The starting design is a 125-residue nanobody (VHH) that sits across strands, helices and loops of the ribonuclease P protein component from a Poribacteria bacterium.

Target sequence: MQFQTLRRRWQFERVYKEGKKFWNEVFVIYVLPNGLNENRLGIAVTKKLGKAVKRNRVKRLIRESFRLLKDKLEEGYDIVVVGRAPAITMKCQQTQAAMLDLFKRARLLKEEPDDG

Starting design: EVQLVESGGGVVQPGRSLRLSCAASGFTFSDYDMHWVRQAPGKGLEWIGNIDEFGETNYNPSLKSLVTISRDDSTNTLYLQMNSLRAEDTAIYYCARGIGYFGDDDYIEYFLDSWGKGTLVTVSS

This is the structural model for those sequences.
């Protein structure tokens, strides 16, 4: 585990209330400055994604995608990632691309070229 | 400012159907998860169900066969269709906006940050 996590109800509630929301077909994300020198990841999946095996697969895809992207991110944000149903059947490369798209739109990337 | 205004309540006979509406304003309706919650006289809040920003619904298992939730993003309106009403369905019905959720495989909690004032439905012969 190479990043901190959000685990408490009040941390999620704060991000939802105060953060900015971005979404695509694969994920919804909420982003809130945290005043720290680190990023923290919260993961949410719902029962509508299916049984625990499918939900746990989506959680793993979110963690792995984030781990692969974390060094490209500006520091100091709490980020909640919500998995949507299309993620269930995807591979890590696909989910990483979907997550990168949202981080770009949220302006979380370090020195990302503007390629419109 | 977020505003949610329920309508369509009133007195209805048992066995009849009723459709409630919730007019939303002050926010981009199509971006939000929307919920129906009711409160019977002297009772606690009972979650009825939701419809998310993608059109997917979830229902309280005890009410699933009796209700249908829909939304019309072009008119910023949330709907609750209730069928075969019974006296125990007498309640104030609230529309609420969802902003996210918390939980894991065993438990999901929805955060509802804005509520309407409710509309009273009385089921009486």
């Amino acid at each position: 585990m190479q990043f901190q996590t959000l685990r408490r109800r009040w941390q999620f509630e704060r991000v939802y209330k105060e953060g900015k929301k971005f979404w695509n077909e694969v994920f919804v994300i909420y982003v809130l400055p945290n005043g720290l020198n680190e990023n923290r990841l919260g993961i949410a999946v719902t029962k509508k994604l299916g049984k625990a095996v499918k939900r746990n697969r989506v959680k793993r895809l979110i963690r792995e995608s984030f781990r692969l992207l974390k060094d490209k991110l500006e520091e100091g944000y709490d980020i909640v990632v919500v998995g949507r149903a299309p993620a269930i059947t995807m591979k890590c490369q696909q989910t990483q691309a979907a997550m990168l798209d949202l981080f770009k739109r949220a302006r979380l990337l370090k020195e990302e070229p503007d390629d419109g | 400012e977020v505003q949610l205004v329920e309508s369509g309540g009133g007195v209805v006979q048992p066995g009849r159907s009723l459709r409630l509406s919730c007019a939303a304003s002050g926010f981009t309706f199509s971006d939000y998860d929307m919920h129906w919650v009711r409160q019977a006289p002297g009772k606690g809040l009972e979650w009825i169900g939701n419809i998310d920003e993608f059109g997917e619904t979830n229902y309280n298992p005890s009410l699933k066969s009796l209700v249908t939730i829909s939304r019309d993003d072009s008119t910023n309106t949330l709907y609750l269709q209730m069928n075969s009403l019974r006296a125990e369905d007498t309640a104030i019905y609230y529309c609420a906006r969802g902003i996210g959720y918390f939980g894991d495989d065993d438990y999901i909690e929805y955060f509802l940050d804005s509520w309407g004032k409710g509309t009273l439905v009385t089921v009486s012969s």

All structures and binding changes here are computed from predicted interfaces, not measured. Residues are numbered sequentially along each chain, not by an antibody scheme.

In the binder's CDR3, Y101 lies against target A44, V45, T46 and V82 and makes a backbone hydrogen bond to target Y16. F102 rests on target R7, R8, R9 and F12, I99 on target Y16 and K17, and F111 on target R9, E13 and Y16. D105 and E109 form salt bridges with target R55 and R9, respectively. In CDR2, F54 covers target W23, V28 and R84, while D52 pairs with target K48 and E53 with target K21. CDR1 adds a backbone hydrogen bond from D31 to the same K21. Each new design is made from the best so far, the incumbent.

F54Q/E109Q yields a binder predicted to grip the target less firmly than the starting design. Neither glutamine keeps a lasting contact, so the packing on target W23, V28 and R84 goes, as does the salt bridge to target R9, and the binder shifts position. Either loss could be responsible, and the starting design remains the incumbent.

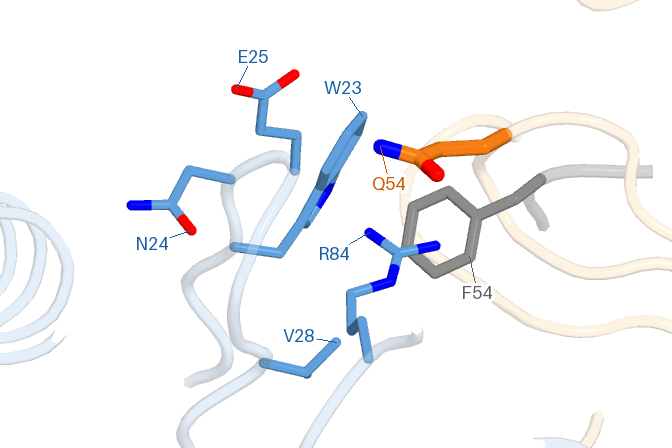
F54Q beside target W23, V28 and R84, with the old side chain in gray, the new one in orange and target residues in blue. Here and below, any dashes link polar atoms that lie close in one sampled model; some don't hold up in repeat predictions, and the text doesn't count them.

Variant F102L/Y107D is predicted to lower affinity sharply. The binder can no longer be placed reliably, so there are no new contacts to read. Binder Y107 has no regular partner in the incumbent, which casts suspicion on the loss of the F102 ring from target R7, R8, R9 and F12, though the two substitutions are not separated. Both are dropped.

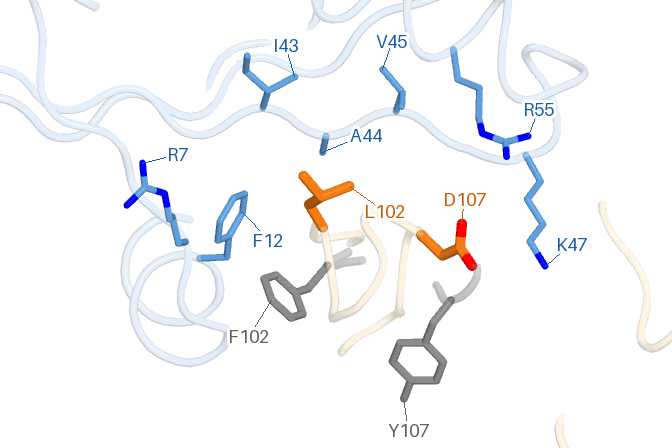
F102L/Y107D laid onto the earlier design's pose, near target R7, F12, A44, K47 and R55.

G100K is a large computed loss for binding. The binder's glycine only grazes target Y16, and with lysine no dependable pose emerges. Glycine may be needed because space is tight, or because the loop takes a backbone shape that other residues adopt poorly. It stays in place.

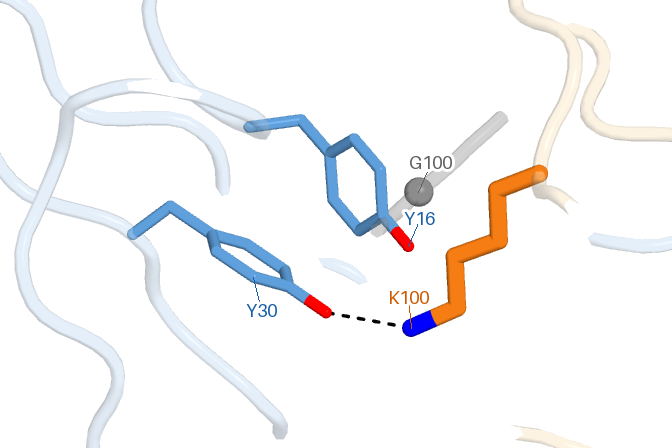
G100K with target Y16 and Y30.

G100W/Y101Q gives a binder expected to hold the target far less firmly than the incumbent does. Its placement is again uncertain. Tryptophan adds bulk where glycine skirts target Y16, while glutamine removes the ring lying on target A44, V45, T46 and V82. Either could unsettle CDR3, and neither is kept.

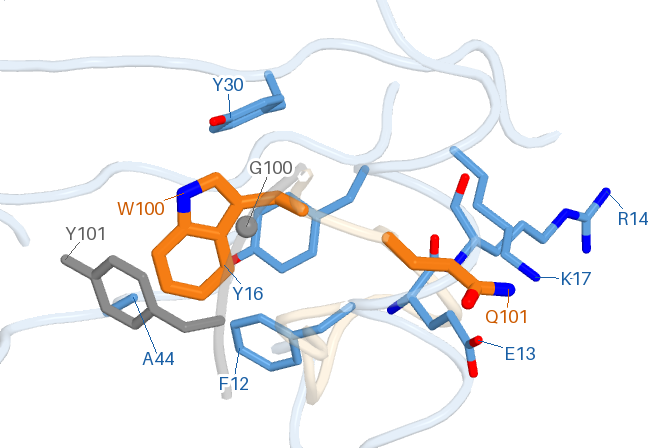
G100W/Y101Q laid onto the earlier design's pose, among target F12, E13, Y16, K17, Y30 and A44.

Variant Y101F is modelled as affinity-enhancing and becomes the incumbent. Phenylalanine retains the backbone hydrogen bond to target Y16 and the packing on target A44, V45, T46 and V82, so the contacts alone do not explain the gain. Plausibly this largely nonpolar patch suits a ring without a hydroxyl, which is costly to take out of water.

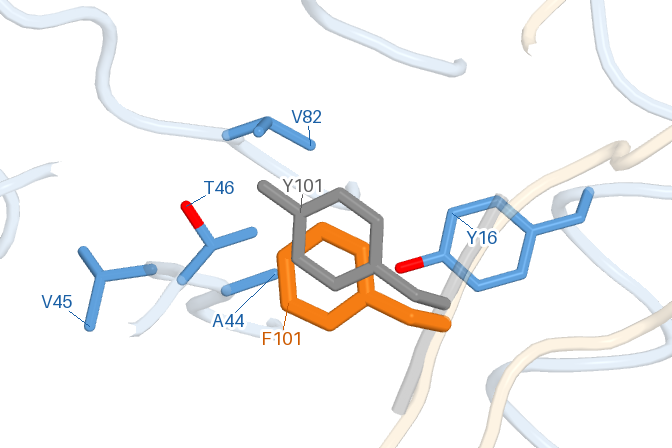
Y101F with target Y16, A44, V45, T46 and V82.

F101M is a predicted loss for binding. Methionine preserves the backbone bond to target Y16 but packs only against target T46, letting go of A44, V45 and V82. A new backbone hydrogen bond from binder D106 to target K47 appears not to compensate. Being nonpolar is probably not enough here, since a thin, flexible chain covers less surface than a flat ring. F101 stays.

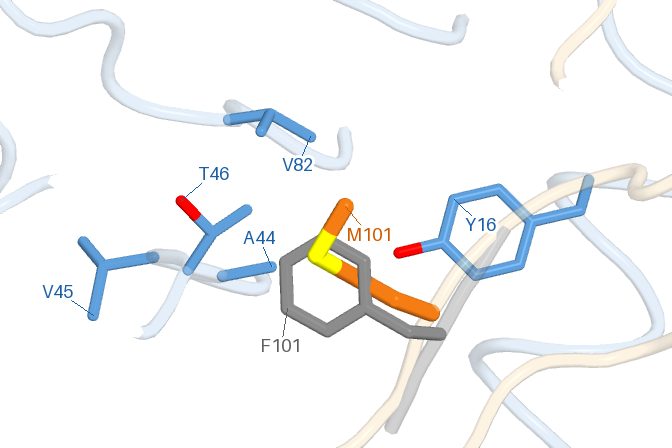
F101M with target Y16, A44, V45, T46 and V82.

F54D yields a binder with a weaker modelled grip than the incumbent's. Aspartate gains a salt bridge with target R84 but gives up the ring's packing against target W23, V28 and R84. The ion pair seems a poor exchange for that coverage, a reading consistent with the earlier design containing F54Q. F54 is retained.

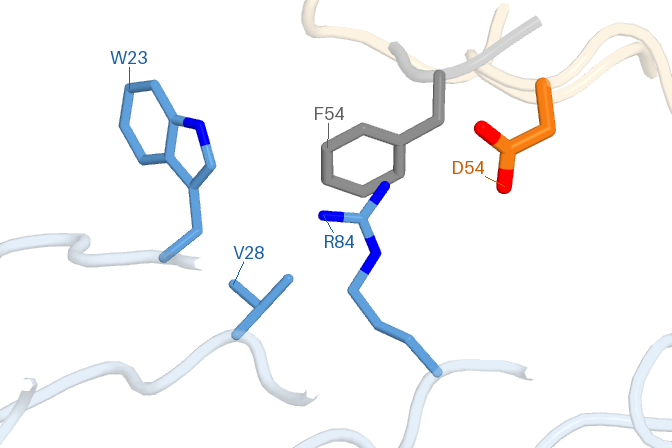
F54D with target W23, V28 and R84.

Variant D31E/G103E is predicted to enhance affinity, and both substitutions carry forward. Binder E31 keeps the backbone bond to target K21 and now reaches target W23. Where G103 had no stable partner, E103 lies against target A44, hydrogen-bonds to the backbone of target V45 and forms a salt bridge with target K59. Elsewhere, binder T57 gains a backbone hydrogen bond to target K48, while the bridges from binder D52 and D105 to target K48 and R55 disappear. The new contacts at 103 are suggestive, but the credit belongs to the pair.

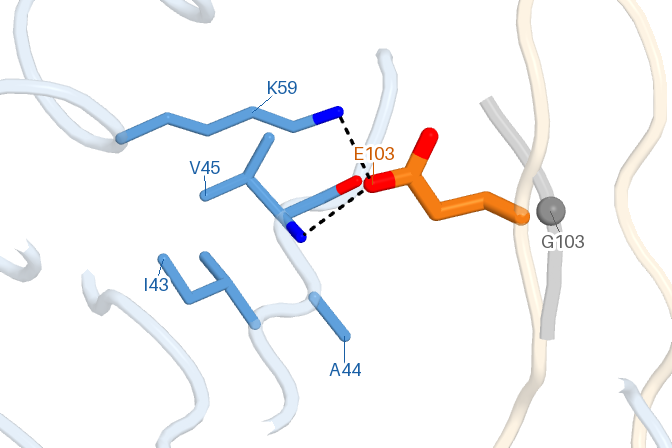
G103E with target I43, A44, V45 and K59.

E53F is a computed gain for binding and joins the incumbent. The salt bridge to target K21 gives way to a ring resting on target K21, W23 and V28, beside binder F54. Lysine carries a long hydrocarbon stem beneath its charge, so these strand residues can together offer a nonpolar surface. Covering it is apparently worth more than pairing the charge.

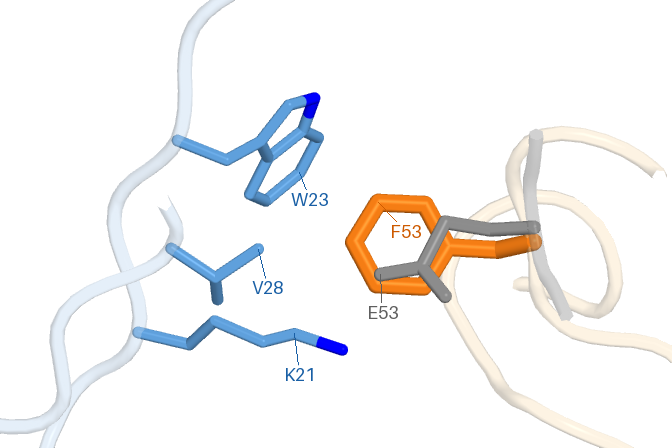
E53F with target K21, W23 and V28.

F54E/E103I produces a binder predicted to grip far less firmly than the incumbent, and it is set aside. No trustworthy pose is found. The design removes the ring over target W23, V28 and R84, along with the carboxylate that engages target K59 and the V45 backbone. Isoleucine's side chain can make neither polar interaction, and F54D already argues against an acid at 54, so both may contribute.

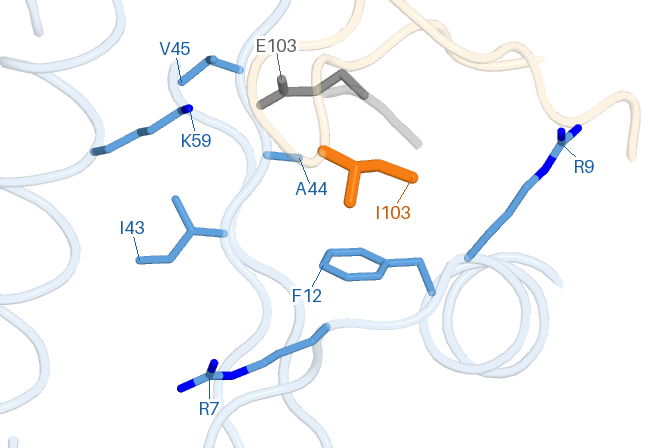
E103I with target R7, F12, A44, V45 and K59.

Variant N58W is modelled as roughly affinity-preserving. Asparagine merely brushes target K48, whereas tryptophan leans on both K47 and K48. However, binder T57 loses its backbone bond to target K48, and binder E103 comes away from target A44. The gains and losses may cancel, and the incumbent stands.

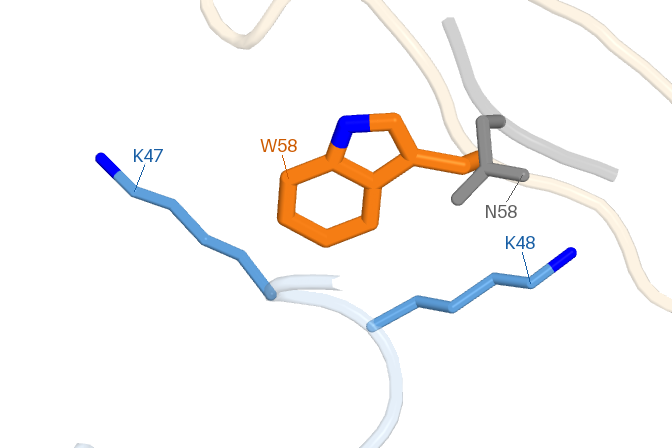
N58W with target K47 and K48.

F102Y is about binding-neutral in the prediction. The ring still sits on target R8, R9 and F12, and the contact with target R7 becomes a hydrogen bond to its backbone. Such a bond may do little more than replace one that the hydroxyl would make with water. The incumbent keeps F102.

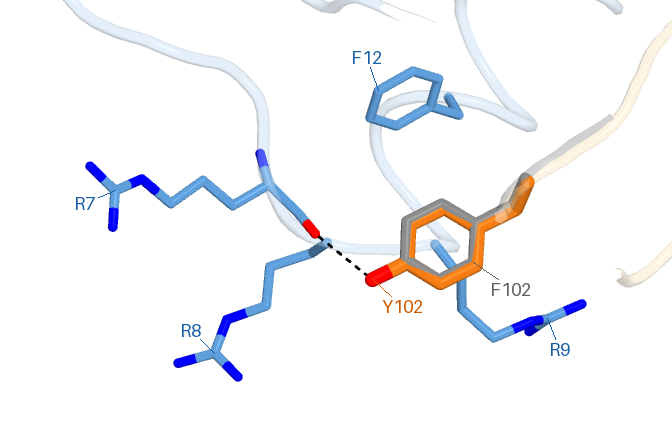
F102Y with target R7, R8, R9 and F12.

G100P yields a binder expected to hold on much less firmly than the incumbent. The light touch on target Y16 gives way to a complex that cannot be modelled with confidence. Proline is compact but restricts the backbone, so this result, together with the lysine and tryptophan designs, suggests that the loop needs glycine's flexibility, its small size or both. G100 remains.

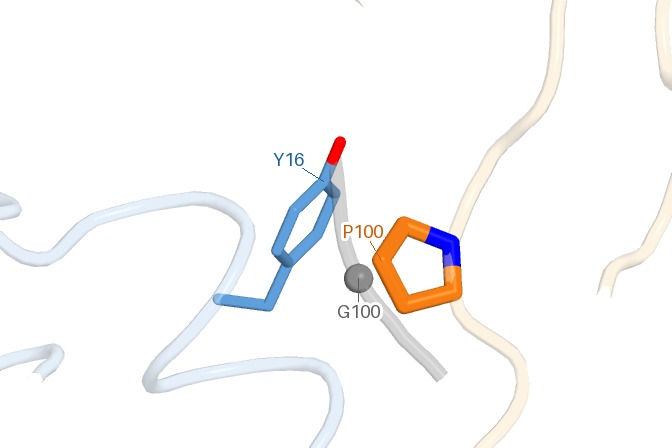
G100P with target Y16.

Variant E56R is computed to be strongly affinity-lowering and is discarded. Glutamate lies just within reach of target R84, while arginine only skims target A85. The effects spread: binder T57 loses its bond to target K48, and binder E103 leaves target A44 and the V45 backbone to lie against target T46 and K47, bonding to the latter's backbone. Reversing a charge near so basic a surface may cause repulsion that disturbs the wider interface.

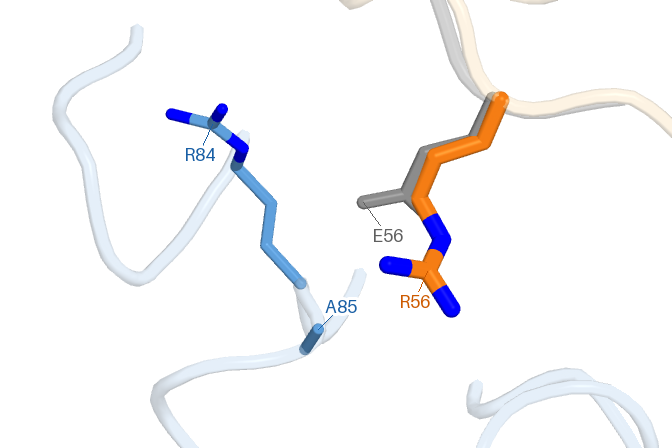
E56R with target R84 and A85.

N58Y/I99F is predicted to be essentially neutral for binding. Binder Y58 settles against target K47 and K48, and F99 adds target E13 to the Y16 and K17 that isoleucine already covers. Binder D52 regains its salt bridge with target K48, but T57 loses its backbone bond to that lysine, as with N58W. The larger side chains seem to bring no net benefit, and neither is adopted.

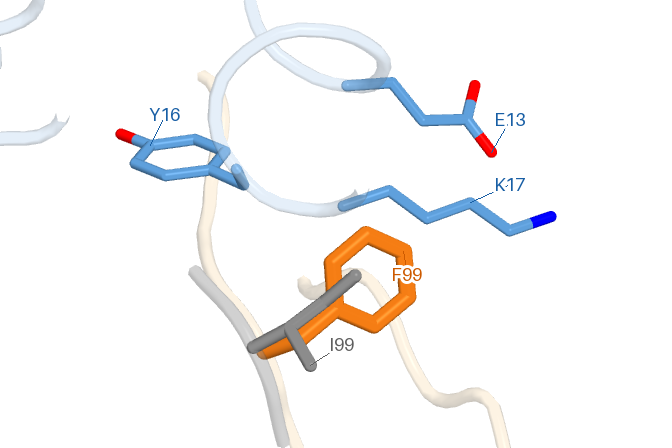
I99F with target E13, Y16 and K17.

The best design overall is therefore D31E/E53F/Y101F/G103E. It is predicted to bind far more strongly than the starting design, and its interface is modelled with confidence.

Final design: EVQLVESGGGVVQPGRSLRLSCAASGFTFSEYDMHWVRQAPGKGLEWIGNIDFFGETNYNPSLKSLVTISRDDSTNTLYLQMNSLRAEDTAIYYCARGIGFFEDDDYIEYFLDSWGKGTLVTVSS

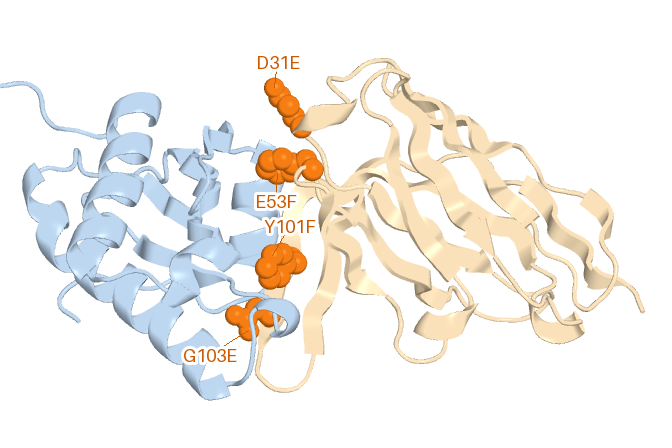
The whole final complex, with the target in pale blue, the binder in pale orange and the side chains that differ from the start as orange spheres.

Against this target, the predictions favor aromatic rings on the packing surfaces and well-placed acids around them. Phenylalanines at binder positions 53 and 54 cover the strand surface around target W23 and V28. At 101, phenylalanine suits target A44, V45, T46 and V82 better than tyrosine or methionine does, while at 102 either phenylalanine or tyrosine serves beside target R9 and F12. Binder I99 and F111 cover the helix bearing target Y16, although F111 is never varied. Glutamates at 31 and 103 are favored as a pair, reaching target W23 and K59 respectively, and binder E109 supplies the salt bridge to target R9.

The predictions argue against replacing binder G100, putting arginine at 56, or trading the rings at 54 and 101 for polar or slender side chains, with a less certain warning against leucine at 102. Extra aromatic bulk at 58, alone or with 99, brings no clear gain. A residue that scarcely meets this target can matter greatly to predicted binding, and an added contact has to be weighed against whatever it displaces.